# Designing a nanobody against a RelE/StbE family toxin

Our target is a type II toxin-antitoxin mRNA interferase from the DPANN group, possibly one domain of it: MYSFTTRSKKAEKQFYEVIKQRKGIKEKLQELQKDPHKKLDAHKLKGKLAGKWSCYLGGDIRLVYEIDNEKKEIIVCAAGSHKQSYT

Our starting binder is this nanobody: EVQLVESGGGLVQPGGSLRLSCAASGFTFSDYNMSWVRQAPGKGLEWIGTIITTGLENYNPSLKSLVTISRDNSKNTLYLQMNSLRAEDTATYYCAASKRGNIGSHISLFDYWGQGTTVTVSS

Predicted complex (target, then binder):
Amino acid sequence: MYSFTTRSKKAEKQFYEVIKQRKGIKEKLQELQKDPHKKLDAHKLKGKLAGKWSCYLGGDIRLVYEIDNEKKEIIVCAAGSHKQSYT
Amino acid sequence: EVQLVESGGGLVQPGGSLRLSCAASGFTFSDYNMSWVRQAPGKGLEWIGTIITTGLENYNPSLKSLVTISRDNSKNTLYLQMNSLRAEDTATYYCAASKRGNIGSHISLFDYWGQGTTVTVSS
Repeated sequence: MYSFTTRSKKAEKQFYEVIKQRKGIKEKLQELQKDPHKKLDAHKLKGKLAGKWSCYLGGDIRLVYEIDNEKKEIIVCAAGSHKQSYT
Repeated sequence: EVQLVESGGGLVQPGGSLRLSCAASGFTFSDYNMSWVRQAPGKGLEWIGTIITTGLENYNPSLKSLVTISRDNSKNTLYLQMNSLRAEDTATYYCAASKRGNIGSHISLFDYWGQGTTVTVSS
């Protein structure tokens, strides 16, 4: 099972606030801890964010993270809601 | 006055199990993330795990098979269940609390600490 960590106070605060604000987030994050490569529509990012992953936590909330498979860590880089564009 | 008081430490044989408790007072327990940290003799602090206010558990992956953290907000109590203990698990075990803005893997962010309870694993 993977653990969550961060490299910055900003990312940690963002993640903590997401965990507090939404019903059902705990269960979704537990699923991600079992398999951060597949759960919650996890997918690799491209371009400037190559090497990072994104998943969806419900609604317009997403998590941007790195995976350290050796240490079994999910390193949260950013968390929060984004307004979706339909253009 | 904030107090965190650990109990349940002692001598246990290798392969044994032990349950530690941390009784909290002087703050609203349910508003705090609660953590266990240990320090082996002559070593640095090692984070064991954190249970946050929503109940999400975040463990040190190197200890995941040995420990289970739980909390009972109605009793203002944090628990640590330890199984299959080895001599290397000999340490002082600390309870700690932090209110906001962390998920527990950065112990420098912890606001309150207990005095610790000593666990000795020896035949």

The site spans a target strand carrying S3, F4 and T5, and a helical surface running from K9 through Y16 and I19 to Q33. The binder's CDR2 loop covers target I19, K26 and L29 and reaches the strand, while CDR3 settles against target F4, E12 and F15.

Numbering is sequential along each chain, and mutated positions are always the binder's. Every structure and outcome here is computed rather than measured. We compare each candidate with the best so far, the working design.

1. We try N to D at position 33 and N to H at position 102. N33 rests on target Y16; N102 grazes target E12 and Y16. Predicted binding holds about steady. D33 adds a hydrogen bond to Y16, but binder H106 loses one, perhaps offsetting it. We keep the starting design.

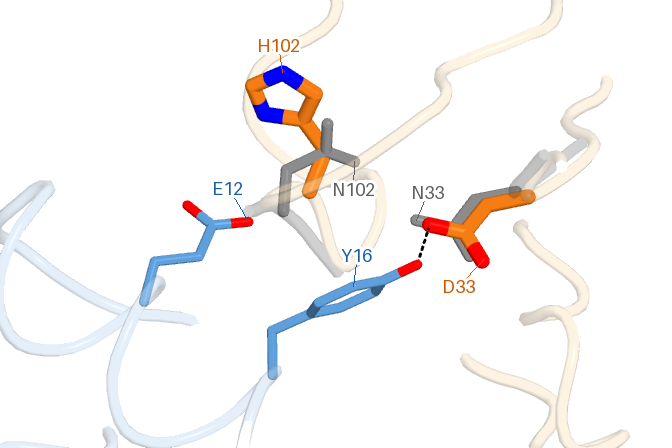
Binder D33 and H102 near target E12 and Y16, with old side chains gray, new ones orange and target residues blue. Only one of the repeated predictions is pictured each time, with dashes for its possible hydrogen bonds; the text goes by what most predictions agree on, which may be fewer bonds.

2. Next come G to S at position 55, E to D at 57 and N to L at 102. The originals skim target K26, Q33, and E12 with Y16, respectively. Compared with the working design, this produces far looser predicted binding. No reliable pose emerges, and those light contacts don't explain why.

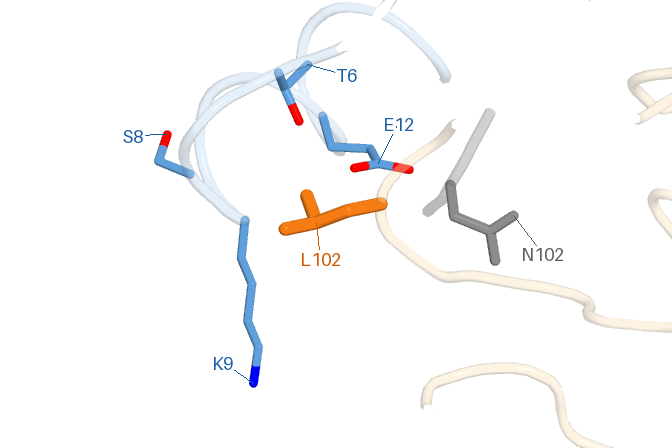
Binder L102, overlaid on the earlier pose, near target T6, S8, K9 and E12.

3. Take Y to N at position 59, I to T at 103 and G to P at 104. Y59 brushes target S3, G104 brushes target E12, and I103 nestles among target F4, T5, E12 and F15. The prediction classes this as strongly affinity-reducing. Its placement is uncertain; polar threonine may suit those phenylalanines poorly.

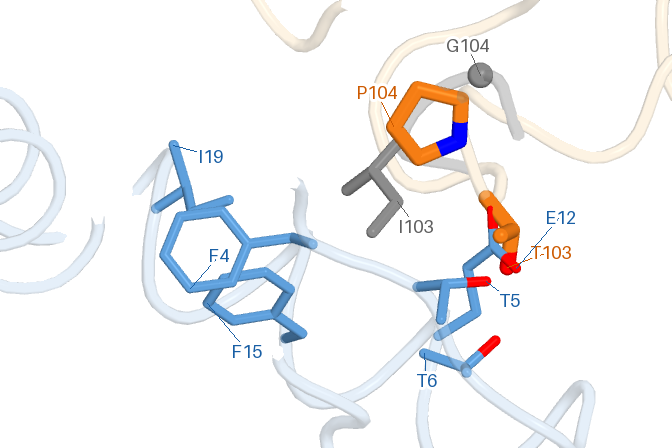
Binder T103 and P104, overlaid on the earlier pose, near target F4, E12 and F15.

4. Let's talk about T to F at position 53, T to V at 54 and S to G at 105. T53 hardly reaches target Y16, T54 meets target I19, and S105 hydrogen-bonds to target T5. The combination helps predicted binding. F53 lies against target Y16, I19 and K20, V54 keeps I19, and G105 lets go. Better nonpolar coverage probably contributes, though no mutation is isolated. All three carry forward.

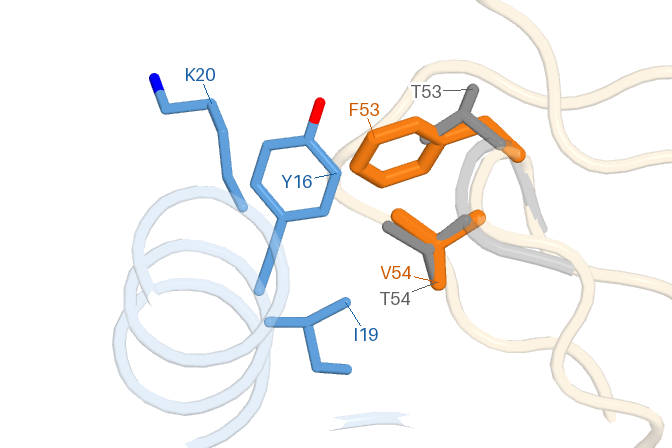
Binder mutations to F53 and V54 beside target Y16, I19 and K20.

5. Now we change V to Y at position 54 and N to L at 58. V54 touches target I19; N58 sits on target S3 and F4, hydrogen-bonding to F4's backbone. Modelled binding falls far short of the working design's, with no dependable pose. Leucine's side chain cannot make that bond, and tyrosine may be too bulky.

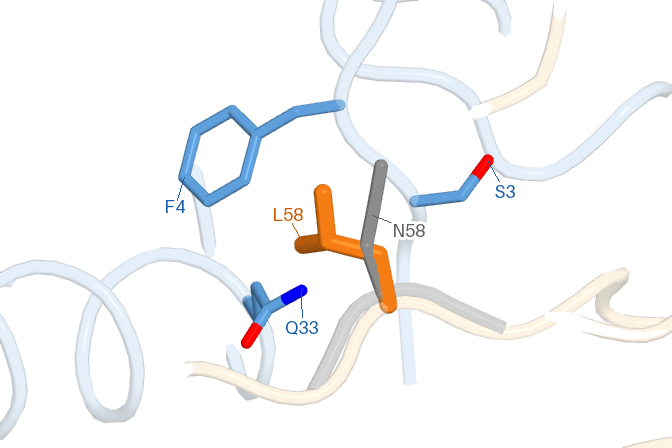
Binder L58, overlaid on the earlier pose, near target S3, F4 and Q33.

6. We try L to E at position 109, where leucine now only grazes target E12. Predicted binding rises. E109 forms a salt bridge with target K9, which apparently outweighs repulsion from nearby E12. This becomes the working design.

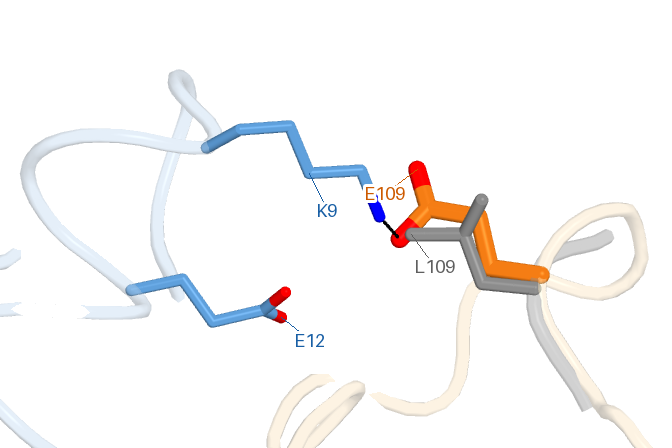
Binder L to E at 109, beside target K9 and E12.

7. Consider R to E at position 100 and E to D at 109. R100 leans on and hydrogen-bonds to target Y16, close to positive target K20; E109 bridges to target K9, close to negative target E12. The pair produces tighter predicted binding. E100 scarcely meets Y16, and the shorter D109 keeps the bridge. Both like-charge encounters disappear, which plausibly explains the gain. We keep both mutations.

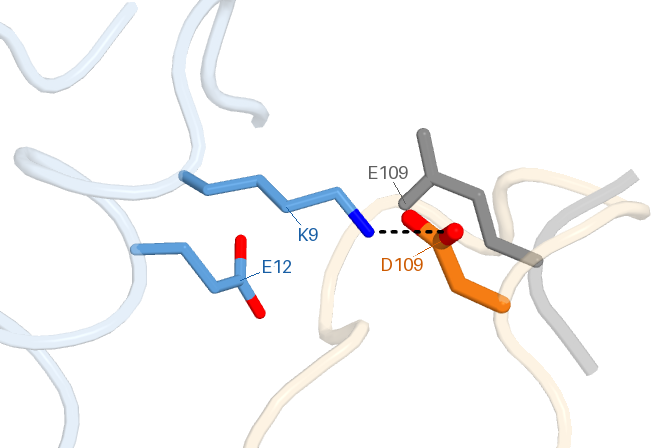
Binder E to D at 109, beside target K9 and E12.

8. Next are V to A at position 54, N to D at 102 and H to Y at 106. V54 covers target I19, N102's backbone bonds to target E12, and H106 bonds to target T6's backbone. The computed verdict is strongly affinity-reducing, without a trustworthy pose. Alanine may cover too little, and aspartate may repel E12.

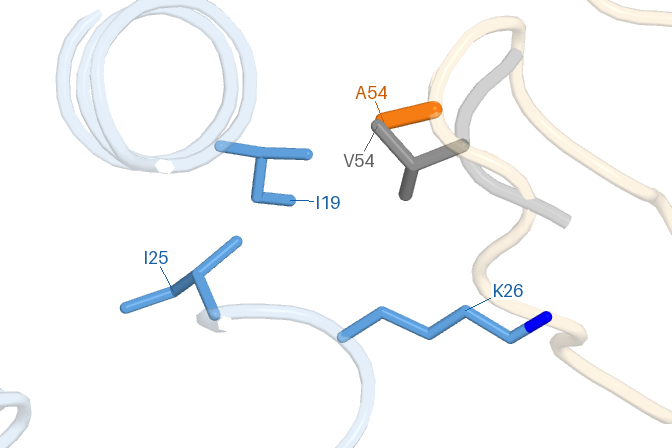
Binder V to A at 54, near target I19, I25 and K26.

9. Let's look at Y to L at position 59 and G to P at 104. Y59's backbone bonds to target S3; G104 skims target F4 and T5. This hurts predicted binding badly. L59 keeps its bond and P104 meets T5, but binder N58 and H106 each lose a hydrogen bond. Proline may distort the loop.

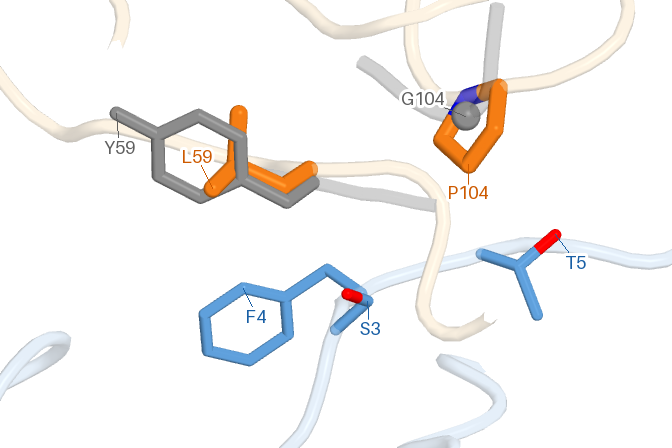
Binder mutations to P104 and L59 beside target S3, F4 and T5.

10. Here we change I to A at position 52, F to R at 53 and G to A at 104. I52 touches target I19, F53 covers target Y16, I19 and K20, and G104 skims the target strand. The candidate underperforms the working design in predicted binding. A104 reaches target T5, but A52 loses contact and R53 retains little, suggesting that lost nonpolar packing is costly.

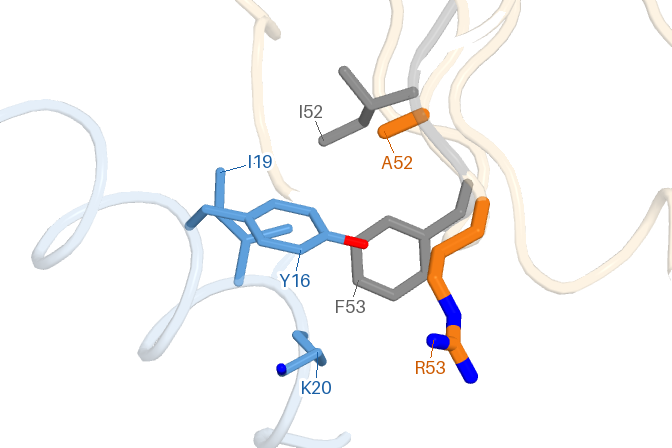
Binder mutations to R53 and A52 near target Y16, I19 and K20.

11. We try E to D at position 100 and I to M at 103. E100 grazes target Y16; I103 contacts target F4 and F15, its backbone bonding to target E12. Predicted binding drops sharply. D100 makes no lasting contact, while M103 keeps F15, picks up target I19, and loses F4 and the backbone bond. Isoleucine's branched shape may matter.

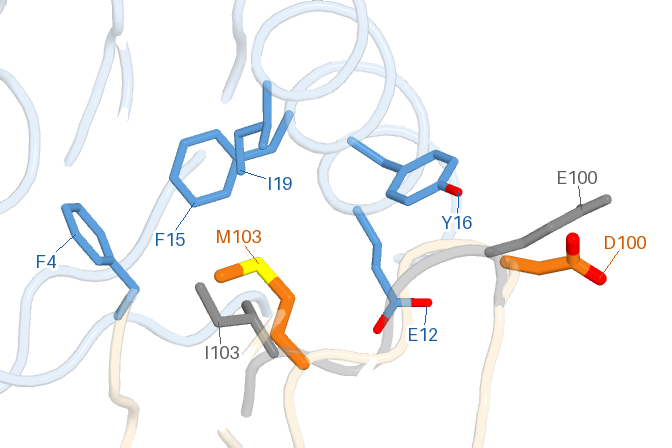
Binder mutations to M103 and D100 near target F4, F15, Y16 and I19.

12. Now take F to L at position 53, N to G at 58 and D to E at 109. F53 covers the patch around target Y16, N58 hydrogen-bonds to target S3, F4 and Q33, and D109 pairs with target K9. The result is far looser predicted binding and no settled pose. Since E109 served earlier, suspicion falls on the other two mutations.

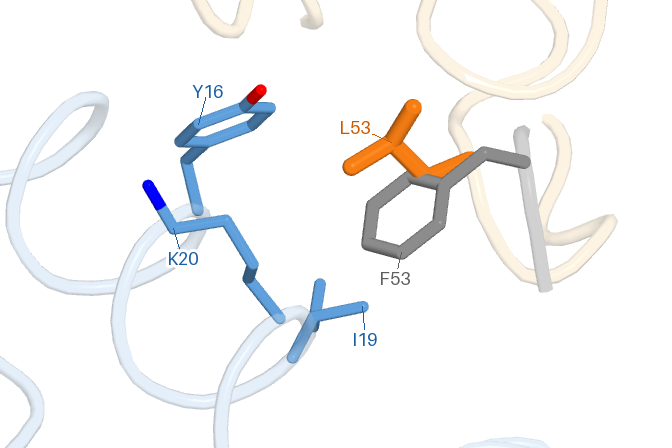
Binder F to L at 53, near target Y16, I19 and K20.

13. Consider H to Y at position 106 alone, where histidine bonds to target T6's backbone. It is predicted to be affinity-reducing. Tyrosine keeps that bond, yet binder N58 loses hydrogen bonds to target S3 and Q33. The larger ring may nudge the interface out of alignment.

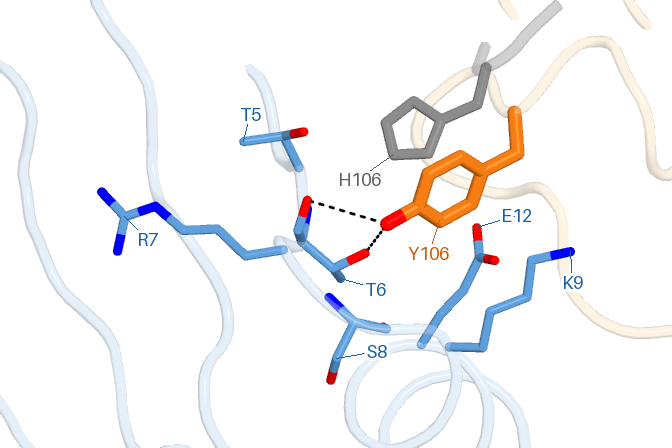
Binder H to Y at 106, near target T5 through K9 and E12.

14. Let's turn to V to E at position 54, G to V at 101 and G to L at 104. V54 touches target I19; the glycines lightly brush the target's helix and strand. This greatly hurts modelled binding. E54 gains a salt bridge to target K26, and both other residues reach target Y16. But the pose shifts, and binder I52 and F53 leave I19. The new contacts apparently cannot replace the old.

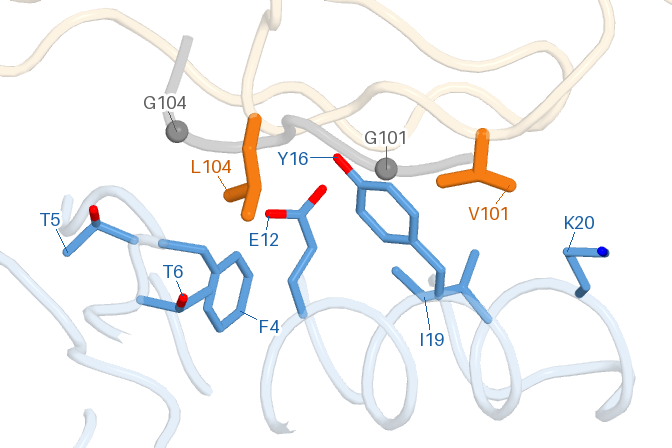
Binder mutations to L104 and V101 near target F4, Y16, I19 and K20.

15. Next is V to W at position 54 alone, replacing the valine against target I19. Predicted binding trails far behind the working design's. Tryptophan bonds to I19's backbone and reaches target I25 and K26, but binder I52 loses I19, and F53 loses target Y16 and I19. It probably crowds out its neighbors.

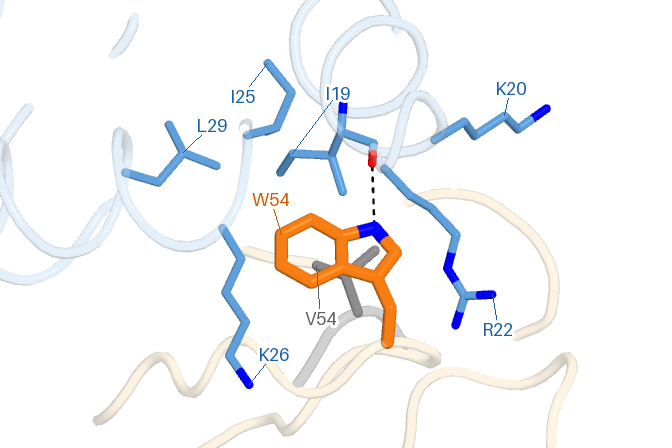
Binder V to W at 54, near target I19, I25 and K26.

16. We try L to V at position 56 and E to S at 57. L56 sits among target F4, K26, L29 and Q30; E57's backbone bonds to target Q33. Predicted binding drops steeply, leaving the pose unresolved. Valine may be too short to span that surface, though serine could share the blame.

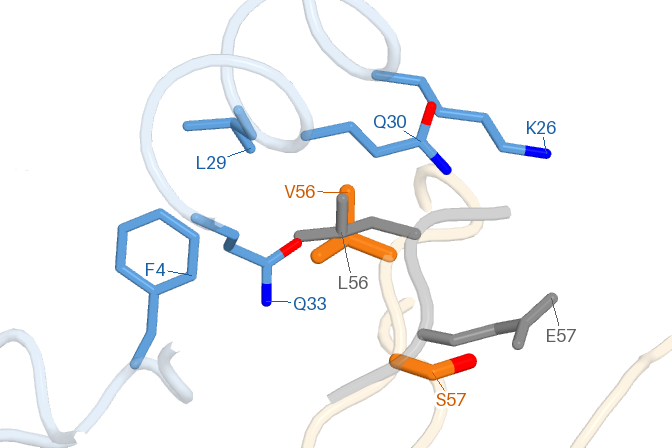
Binder mutations to V56 and S57 near target F4, K26, L29, Q30 and Q33.

17. Take F to T at position 53 and D to L at 109, both starting residues. F53 covers target Y16, I19 and K20; D109 bridges to target K9. Compared with the working design, this produces far looser predicted binding. T53 only grazes Y16 and L109 has no stable partner, so both losses probably count.

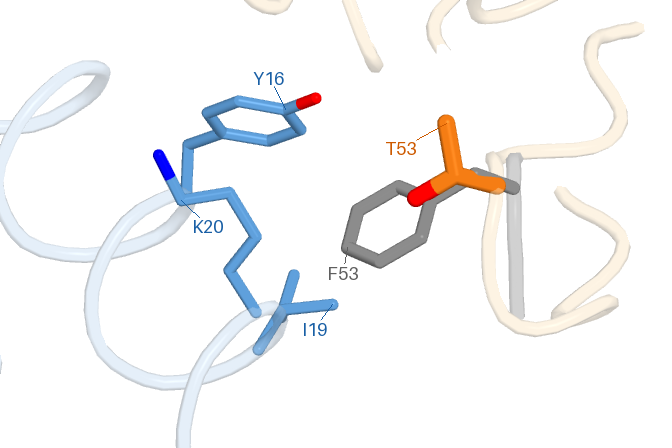
Binder F to T at 53, near target Y16, I19 and K20.

The best design overall is candidate 7, carrying F53, V54, E100, G105 and D109. Its interface is confidently modelled, and its predicted binding is far better than the start's: EVQLVESGGGLVQPGGSLRLSCAASGFTFSDYNMSWVRQAPGKGLEWIGTIIFVGLENYNPSLKSLVTISRDNSKNTLYLQMNSLRAEDTATYYCAASKEGNIGGHISDFDYWGQGTTVTVSS

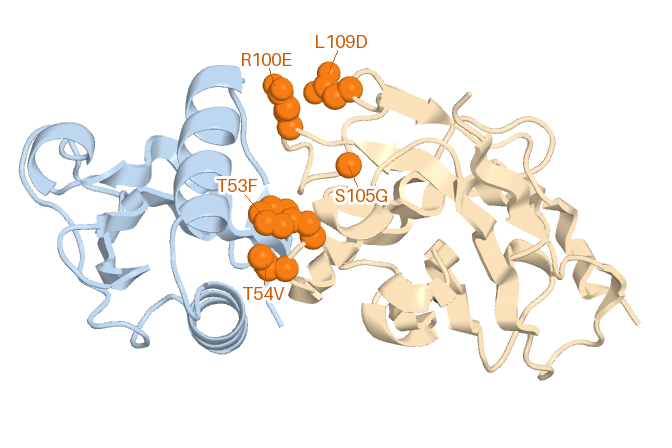
The final complex, with the target pale blue, the binder pale orange and mutated side chains as orange spheres.

So what does this target want? In the binder's CDR2, the predictions favor nonpolar cover for target Y16 and I19: isoleucine at 52, an aromatic ring at 53 and a compact valine at 54. They favor leucine at 56 against target L29, and asparagine at 58 to hydrogen-bond with the strand. In CDR3, they favor isoleucine at 103 against target F4 and F15, histidine at 106, and an acidic residue at 109 facing target K9.

They discourage tryptophan at 54 and tyrosine at 106, each tested alone. More tentatively, because those mutations come in groups, they discourage replacing glycine at 104 or placing a positive charge at 100 beside target K20. Extra contacts are a poor trade, in these predictions, when they pull CDR2 off the target's helix.